# An antibody Fv against an HPt domain-containing protein

The starting design was an antibody Fv that lay across a helical face of its target, an HPt domain-containing protein, touching it with both chains.

Target: MDPERLALLYVELGEARAQAAVARAMEDLAVTLERMKGYLRAGRSSGLVQGAHRICDIADPLGLSSLSRVAADVGEAAGAGDKVAQAATVARLERVAGRSLKMVWDLQDMSG

Starting design: VH: EVTLKESGPALVKPTQTLTLTCTFSGFPVSTDGLHIGWIRQPPGKALEWLANIFYNDEKFYNPSLKNRLTISKDTSKNQVVLTMTNMDPVDTATYYCARVFFGIMFVWGQGTMVTVSS VL: DIQMTQSPSSLSASVGDRVTITCLASEDILEQLAWYQQKPGKAPKLLIYAADILKSGVPSRFSGSGSGTDYTLTISSLQPEDFATYYCQQSYDLPLTFGGGTKVEIK

This is the structural model for those sequences.
Amino acid sequence: MDPERLALLYVELGEARAQAAVARAMEDLAVTLERMKGYLRAGRSSGLVQGAHRICDIADPLGLSSLSRVAADVGEAAGAGDKVAQAATVARLERVAGRSLKMVWDLQDMSG
Amino acid sequence: EVTLKESGPALVKPTQTLTLTCTFSGFPVSTDGLHIGWIRQPPGKALEWLANIFYNDEKFYNPSLKNRLTISKDTSKNQVVLTMTNMDPVDTATYYCARVFFGIMFVWGQGTMVTVSS
Amino acid sequence: DIQMTQSPSSLSASVGDRVTITCLASEDILEQLAWYQQKPGKAPKLLIYAADILKSGVPSRFSGSGSGTDYTLTISSLQPEDFATYYCQQSYDLPLTFGGGTKVEIK
Repeated sequence: MDPERLALLYVELGEARAQAAVARAMEDLAVTLERMKGYLRAGRSSGLVQGAHRICDIADPLGLSSLSRVAADVGEAAGAGDKVAQAATVARLERVAGRSLKMVWDLQDMSG
Repeated sequence: EVTLKESGPALVKPTQTLTLTCTFSGFPVSTDGLHIGWIRQPPGKALEWLANIFYNDEKFYNPSLKNRLTISKDTSKNQVVLTMTNMDPVDTATYYCARVFFGIMFVWGQGTMVTVSS
Repeated sequence: DIQMTQSPSSLSASVGDRVTITCLASEDILEQLAWYQQKPGKAPKLLIYAADILKSGVPSRFSGSGSGTDYTLTISSLQPEDFATYYCQQSYDLPLTFGGGTKVEIK
């Protein structure tokens, strides 16, 4: 997690625009993770690779570097055909996404 | 903060179709930007997940009920609609809508009680 | 479907007590577990997600722990406002499923 990069986004866009951008990113992340869990259950490794790339595309502009790193690990596990590693890394990805969401909620709750 | 409110009939007869509406509002929420789920709770019993709809119109249903459930959204009204067919007295419950992230209900509506009886 | 078993189903405790509630999943859910509080006549309220992440605004006396199939919600010093029913919920796989609840009564 890189909170300094996310905080810089708030400085550059202003609070309202930054909150909207982060909220949309969290919604996109949730959709992508749900798709990836479906691909995992179906044994569709190419879907996991595609999902991992999508997670990186969402995470990188917002400075969510830990999320991007774990997404890359999912892609590597899927490329290697390692089913146990695929399940473990997807679960880790979801936990890291949850911590990113806590950061978003903490920033939004600062106003109240 | 996003707020959610359920609306619909308090009483439904067996075999009828239930239609529930979740209306959401709050801090600057884009008209297409929320994941919404529906959960029910029979009196004195545990919670049961029904369905989720994502902002991009992807939908997920509890398999035990999927033949009876339809979830949709009306972004122009900030509403999500749940329809449940062939109601039975065992469907008597409080119905909640919720804002969902990662399969977790972060913000809940107040709930609406639906009684199914003759 | 992943079954969630909570224990105890109810308990009574005094203000200041340490309260522990357990939740067992029928299979490994990889820490994808949430805890909710529900007061009579009210909607549930999220306390903890991802097994141990405290939602913003929730008092620090609440904590979550666990891994694999075994999870725990702890209230370190019970307060009068903590009288409620508590539910766990797994978010690992569909359908999303809840535990049966634990009713906490204040003596």

All structures and binding outcomes here were predicted by computer, not measured. Binder residues carry H: or L: for the heavy or light chain, target residues have no prefix, and numbering is sequential along each chain.

In the middle, H:Phe101, H:Phe102 and H:Phe106 of CDR-H3 covered a hydrophobic patch including Met26, Leu29, Leu33, Leu101 and Trp105. The other heavy-chain loops followed the helix from Arg24 to Arg35, while the light chain mainly faced the stretch from Ala91 to Asp106.

## H:H35T

The first swap put threonine in place of H:His35 in CDR-H1, which hydrogen-bonded with Glu27 and leaned on Ala30 and Val31. In the model, this rendered the binder stickier, and the design became the running best. Threonine kept the backbone bond and bonded to the Glu27 side chain, although H:Arg99 lost its salt bridge there. A small hydroxyl donor may suit that carboxylate better than a ring.

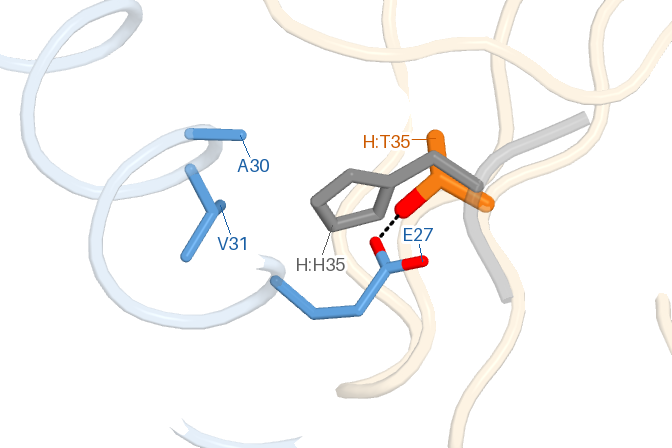
H:H35T, with the old side chain gray, the new one orange, and target Glu27, Ala30 and Val31 blue. These views use one predicted model apiece and draw its polar contacts as dashes; a bond that most other predictions lack is treated as absent in the text.

## H:F54N

H:Phe54 in CDR-H2, resting against Ala30, Val31 and Glu34, became asparagine. With this swap made, binding was predicted to be far poorer, so phenylalanine stayed. No reliable pose emerged, but a small amide would plausibly be a poor cover for that largely nonpolar surface.

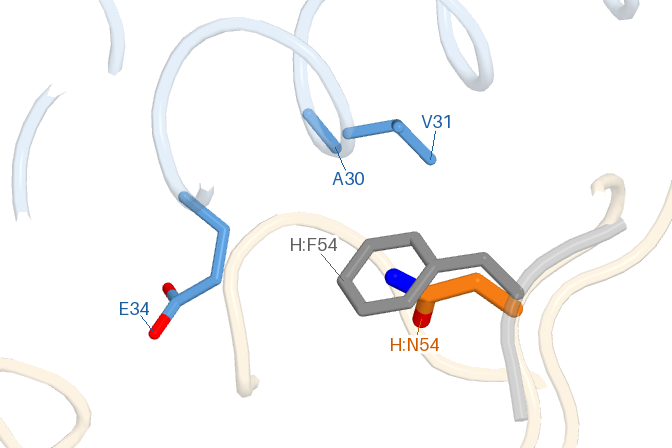
H:F54N beside target Ala30, Val31 and Glu34.

## L:L54E

Glutamate replaced L:Leu54 in CDR-L2, whose backbone hydrogen-bonded to Lys102. Placed in the running best, the swap left predicted binding about where it was and was not kept. The same bond persisted, as one would expect of a main-chain contact.

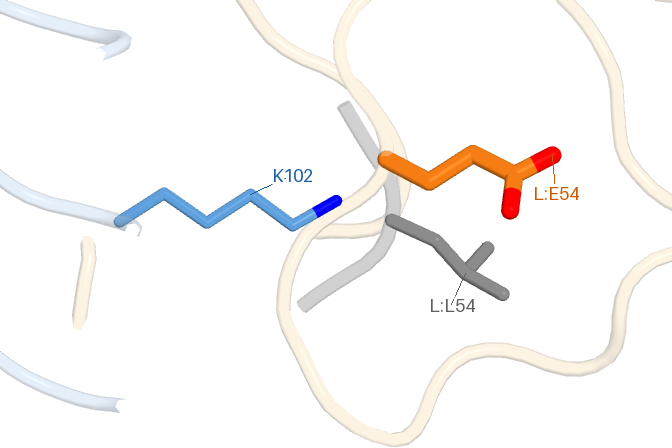
L:L54E beside target Lys102.

## L:Q32Y

L:Gln32 in CDR-L1, which only grazed Glu94 and Arg95, became tyrosine. The modelled binder came out less sticky, and glutamine stayed. Tyrosine bonded to the backbone of Glu94 and Gly98, but H:Phe102 came off Ala97 and H:Phe106 off Leu101. Accommodating the ring may have disturbed the central packing.

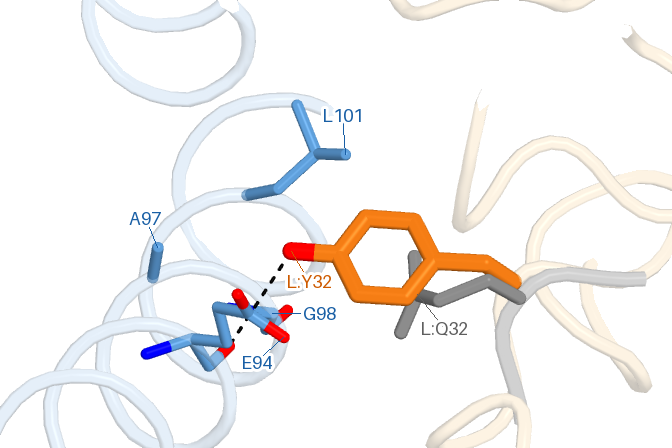
L:Q32Y, with the old binder laid onto the new pose, near target Glu94, Ala97, Gly98 and Leu101.

## H:G103K

Lysine was introduced at H:Gly103 in CDR-H3, which had no consistent contact with the target. Binding was predicted to be better, and the swap joined H:H35T in the running best. The lysine formed a salt bridge with Glu34, which apparently outweighed both the nearby positive charge of Lys37 and the loss of H:Phe54's contact with Glu34.

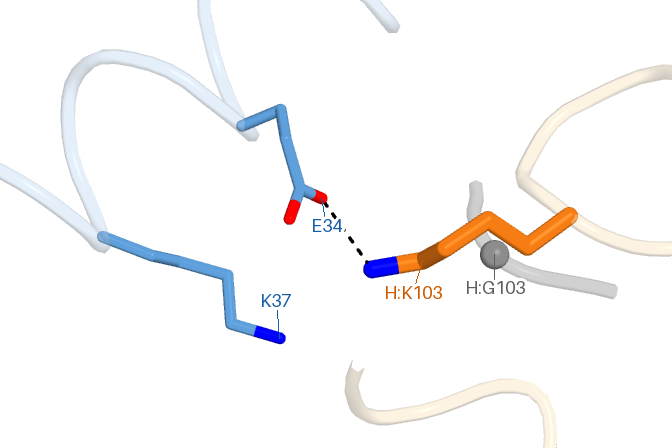
H:G103K with target Glu34 and Lys37.

## L:L30N

L:Leu30 in CDR-L1, lying against Ala91 and Arg95, became asparagine. This shifted computed binding favorably and was carried forward. Asparagine preserved the packing and added hydrogen bonds to Glu94, Arg95 and the Ala91 backbone, while L:Glu31 traded its salt bridge with Arg95 for simple contact. An amide, able to both donate and accept, probably suited this charged patch better than a hydrocarbon.

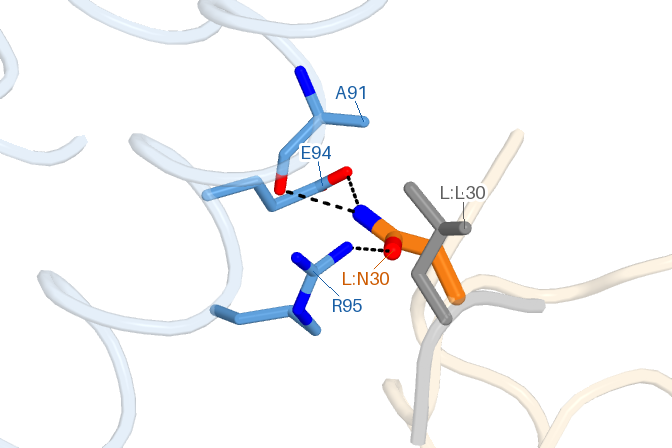
L:L30N with target Ala91, Glu94 and Arg95.

## H:L34F

Phenylalanine replaced H:Leu34 in CDR-H1, which just brushed Glu27. In the model, the binder was about as sticky as before, and leucine stayed. The larger side chain hardly reached Glu27 either, so it seemed to add nothing to the interface.

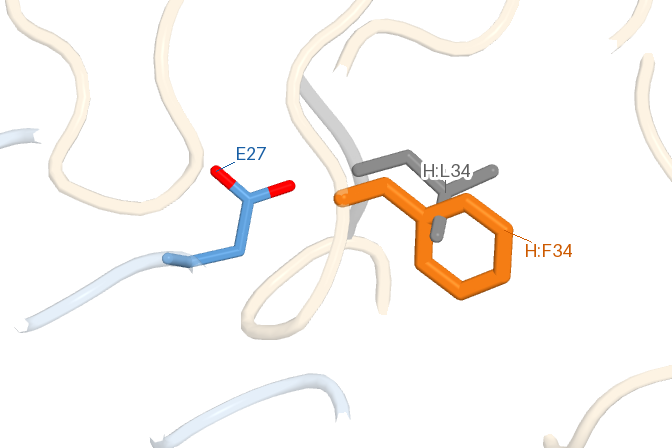
H:L34F near target Glu27.

## H:F102L

H:Phe102 in CDR-H3, nestled among Leu29, Ala30, Leu33, Ala97 and Leu101, became leucine. Binding was predicted to be comparable, and the swap was set aside. Leucine no longer reached Leu29 or Leu33 but held the rest, and CDR-H2 gained contact with Val31 and Glu34. A smaller hydrophobic group apparently sufficed.

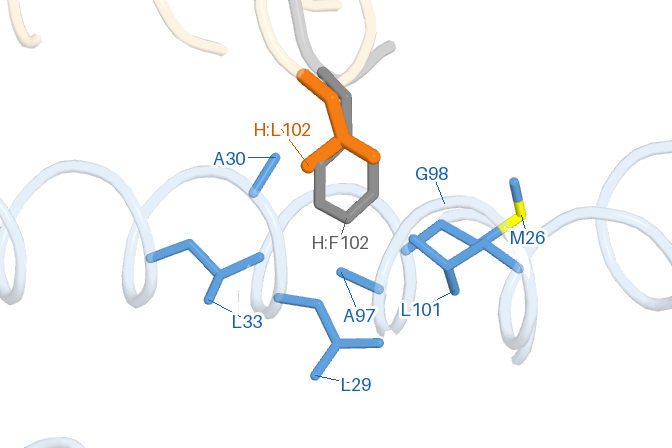
H:F102L among target Leu29, Ala30, Leu33, Ala97 and Leu101.

## L:Q32F

L:Gln32, by now packed against Glu94, was swapped for phenylalanine. In the running best, this shifted predicted binding sharply for the worse and was dropped. The ring touched Glu94 and Gly98, and CDR-H3 picked up Met110, but H:Phe102 lost Ala97, H:Phe106 lost Leu101, and L:Asn30 stopped packing against Ala91. As with tyrosine, extra bulk seemed to unseat the surrounding interface.

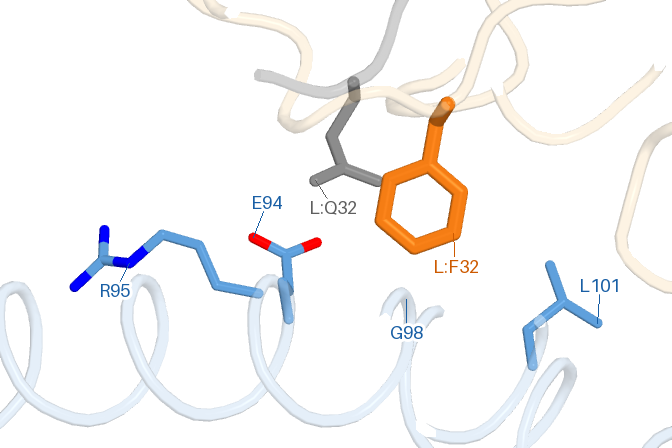
L:Q32F with target Glu94, Arg95, Gly98 and Leu101.

## L:E31D

L:Glu31 in CDR-L1, which rested on Arg95, was shortened to aspartate. This rendered the modelled binder neither noticeably more nor less sticky, and glutamate stayed. Aspartate kept both the charge and the contact, suggesting that the exact length mattered little.

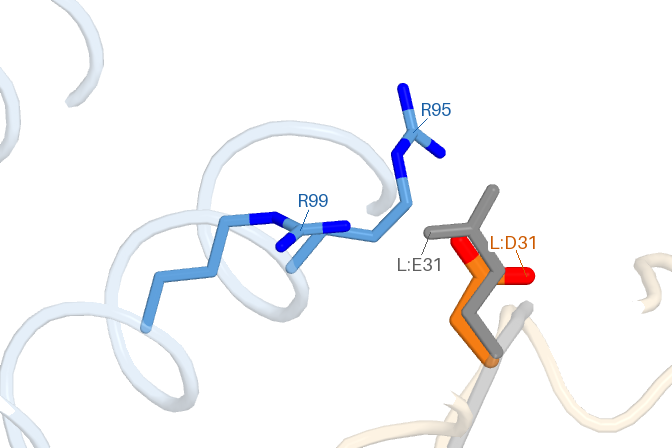
L:E31D near target Arg95 and Arg99.

## H:D32L

Leucine replaced H:Asp32 in CDR-H1, the salt-bridge partner of Arg24. With that change, binding was expected to be similar, and the running best stood. Leucine settled against Ala20 instead, perhaps making up for the lost ion pair with nonpolar contact.

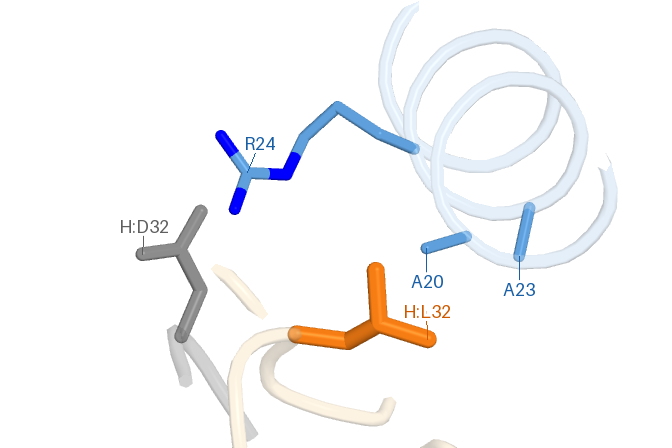
H:D32L with target Ala20, Ala23 and Arg24.

## L:I53D

L:Ile53 in CDR-L2, lying along Arg99, became aspartate. The swap left computed binding essentially unchanged and was not adopted. Aspartate made a salt bridge with Arg99 and touched Lys102, but the cost of stripping water from the charges may have cancelled the gain.

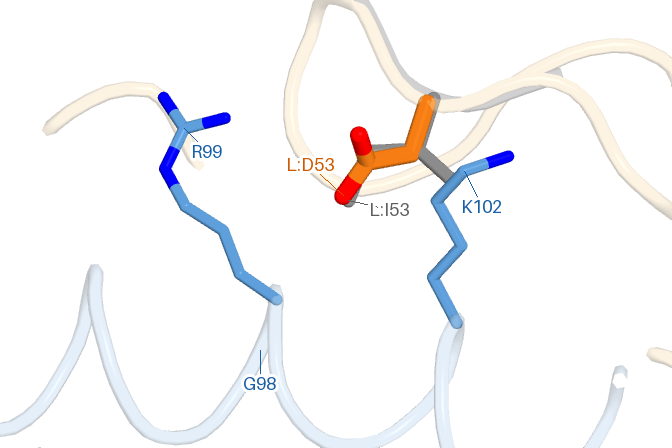
L:I53D with target Gly98, Arg99 and Lys102.

## H:S30F

H:Ser30 in CDR-H1, in only glancing contact with Ala20, became phenylalanine. The binder's predicted stickiness hardly moved, and serine stayed. Although nearby H:Pro28 now met Gln19, the ring found no lasting partner, probably because it sat at the rim of the interface.

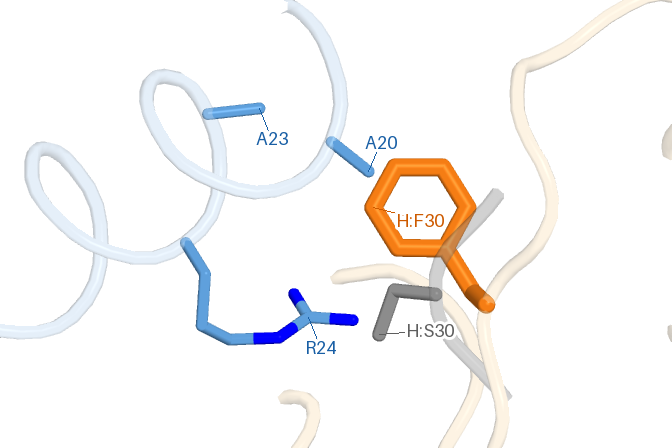
H:S30F near target Ala20, Ala23 and Arg24.

## L:N30Y

Tyrosine replaced L:Asn30, which hydrogen-bonded to Ala91, Glu94 and Arg95. Binding was predicted to be much poorer, and asparagine was retained. Tyrosine merely leaned on Ala91. New salt bridges elsewhere, from H:Lys103 to Glu94 and L:Asp93 to Lys37, apparently could not replace the amide's hydrogen bonds.

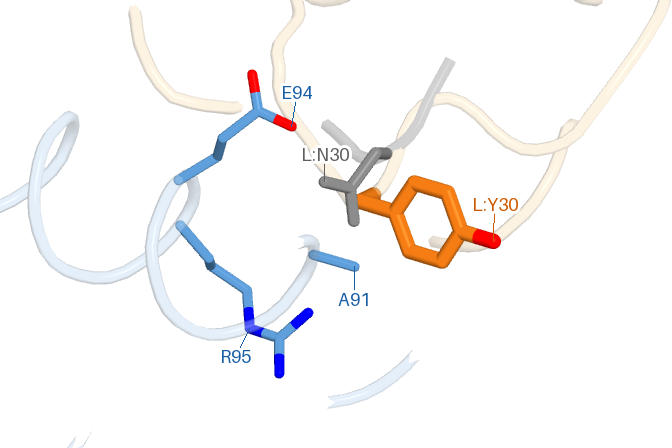
L:N30Y with target Ala91, Glu94 and Arg95.

## L:Q32K

L:Gln32, sitting against Glu94, was changed to lysine. Placed in the running best, it caused a large unfavorable shift in modelled binding and was discarded. Lysine touched Glu94 and bonded to its backbone without forming a salt bridge. Meanwhile L:Asn30 and L:Glu31 lost their packing against Arg95, and L:Tyr92 came off Glu94. Again a longer side chain seemed to disturb its neighbors, perhaps compounded by repulsion from Arg95.

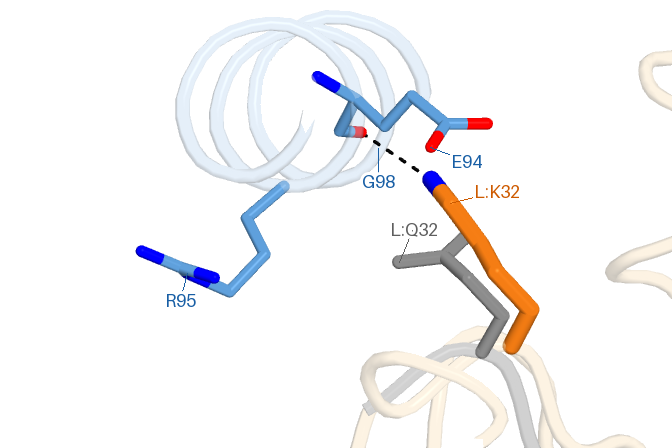
L:Q32K with target Glu94, Arg95 and Gly98.

## L:N30V

L:Asn30, with its polar links to Ala91, Glu94 and Arg95, became valine. In the model, this rendered the binder less sticky, so it was not kept. Valine still fitted against Ala91 and Arg95, and L:Glu31 regained its salt bridge, but the hydrogen bonds were gone. Compact size alone seemed insufficient.

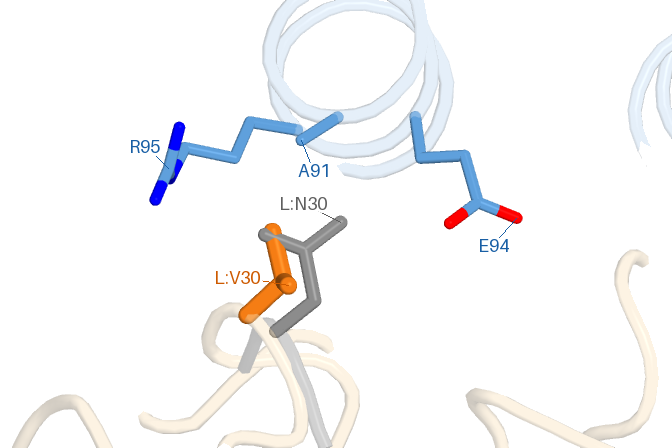
L:N30V with target Ala91, Glu94 and Arg95.

## L:E31Y

Tyrosine replaced L:Glu31 where it lay against Arg95. With this swap, binding was expected to be poorer, and glutamate stayed. The ring also touched Arg95, but L:Asn30 lost its hydrogen bond to that arginine, as did L:Ser56 to Asp109. An acidic neighbor may help hold Arg95 in place for the asparagine.

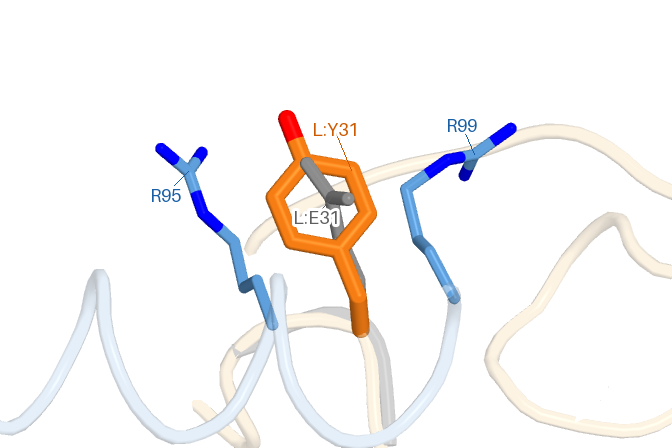
L:E31Y near target Arg95 and Arg99.

## H:H35T + H:G103K + L:L30N

The best design overall carried H:H35T + H:G103K + L:L30N. It ranked far above the start in predicted binding, and its interface was modelled with confidence.

Final design: VH: EVTLKESGPALVKPTQTLTLTCTFSGFPVSTDGLTIGWIRQPPGKALEWLANIFYNDEKFYNPSLKNRLTISKDTSKNQVVLTMTNMDPVDTATYYCARVFFKIMFVWGQGTMVTVSS VL: DIQMTQSPSSLSASVGDRVTITCLASEDINEQLAWYQQKPGKAPKLLIYAADILKSGVPSRFSGSGSGTDYTLTISSLQPEDFATYYCQQSYDLPLTFGGGTKVEIK

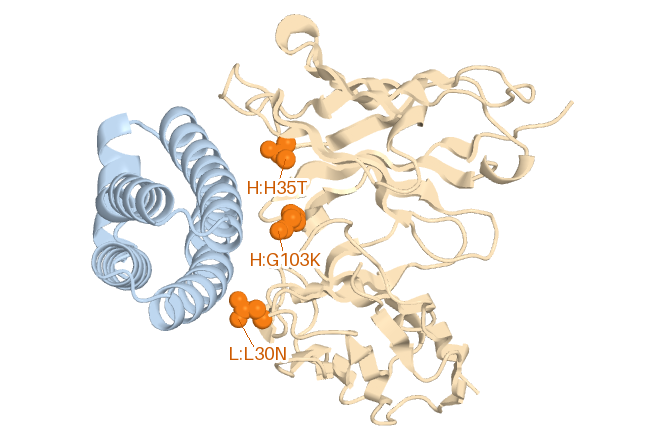
The whole final complex, with the target pale blue, the binder pale orange and the side chains changed from the start as orange spheres.

## What this target wants from a binder

The predictions favored a hydrophobic center bordered by well-matched polar groups. H:Phe101, H:Phe102 and H:Phe106 covered the patch around Leu101. Of these, only H:Phe102 was varied, and leucine served about as well. On the neighboring helix, the preferred arrangement had H:Phe54 over Val31, a small hydroxyl at H:Thr35 for Glu27, and a positive charge at H:Lys103 for Glu34.

In CDR-L1, the predictions favored the hydrogen-bonding amide of L:Asn30 against Ala91, Glu94 and Arg95, followed by an acid of either length and then L:Gln32. They argued against leucine, valine or tyrosine in place of L:Asn30, tyrosine for L:Glu31, a ring or lysine for L:Gln32, and a small polar residue such as asparagine for H:Phe54.

The swaps at H:Ser30, H:Asp32, H:Leu34, L:Ile53 and L:Leu54 made little predicted difference, even when a salt bridge was gained or lost, so those positions appeared to leave more freedom of choice.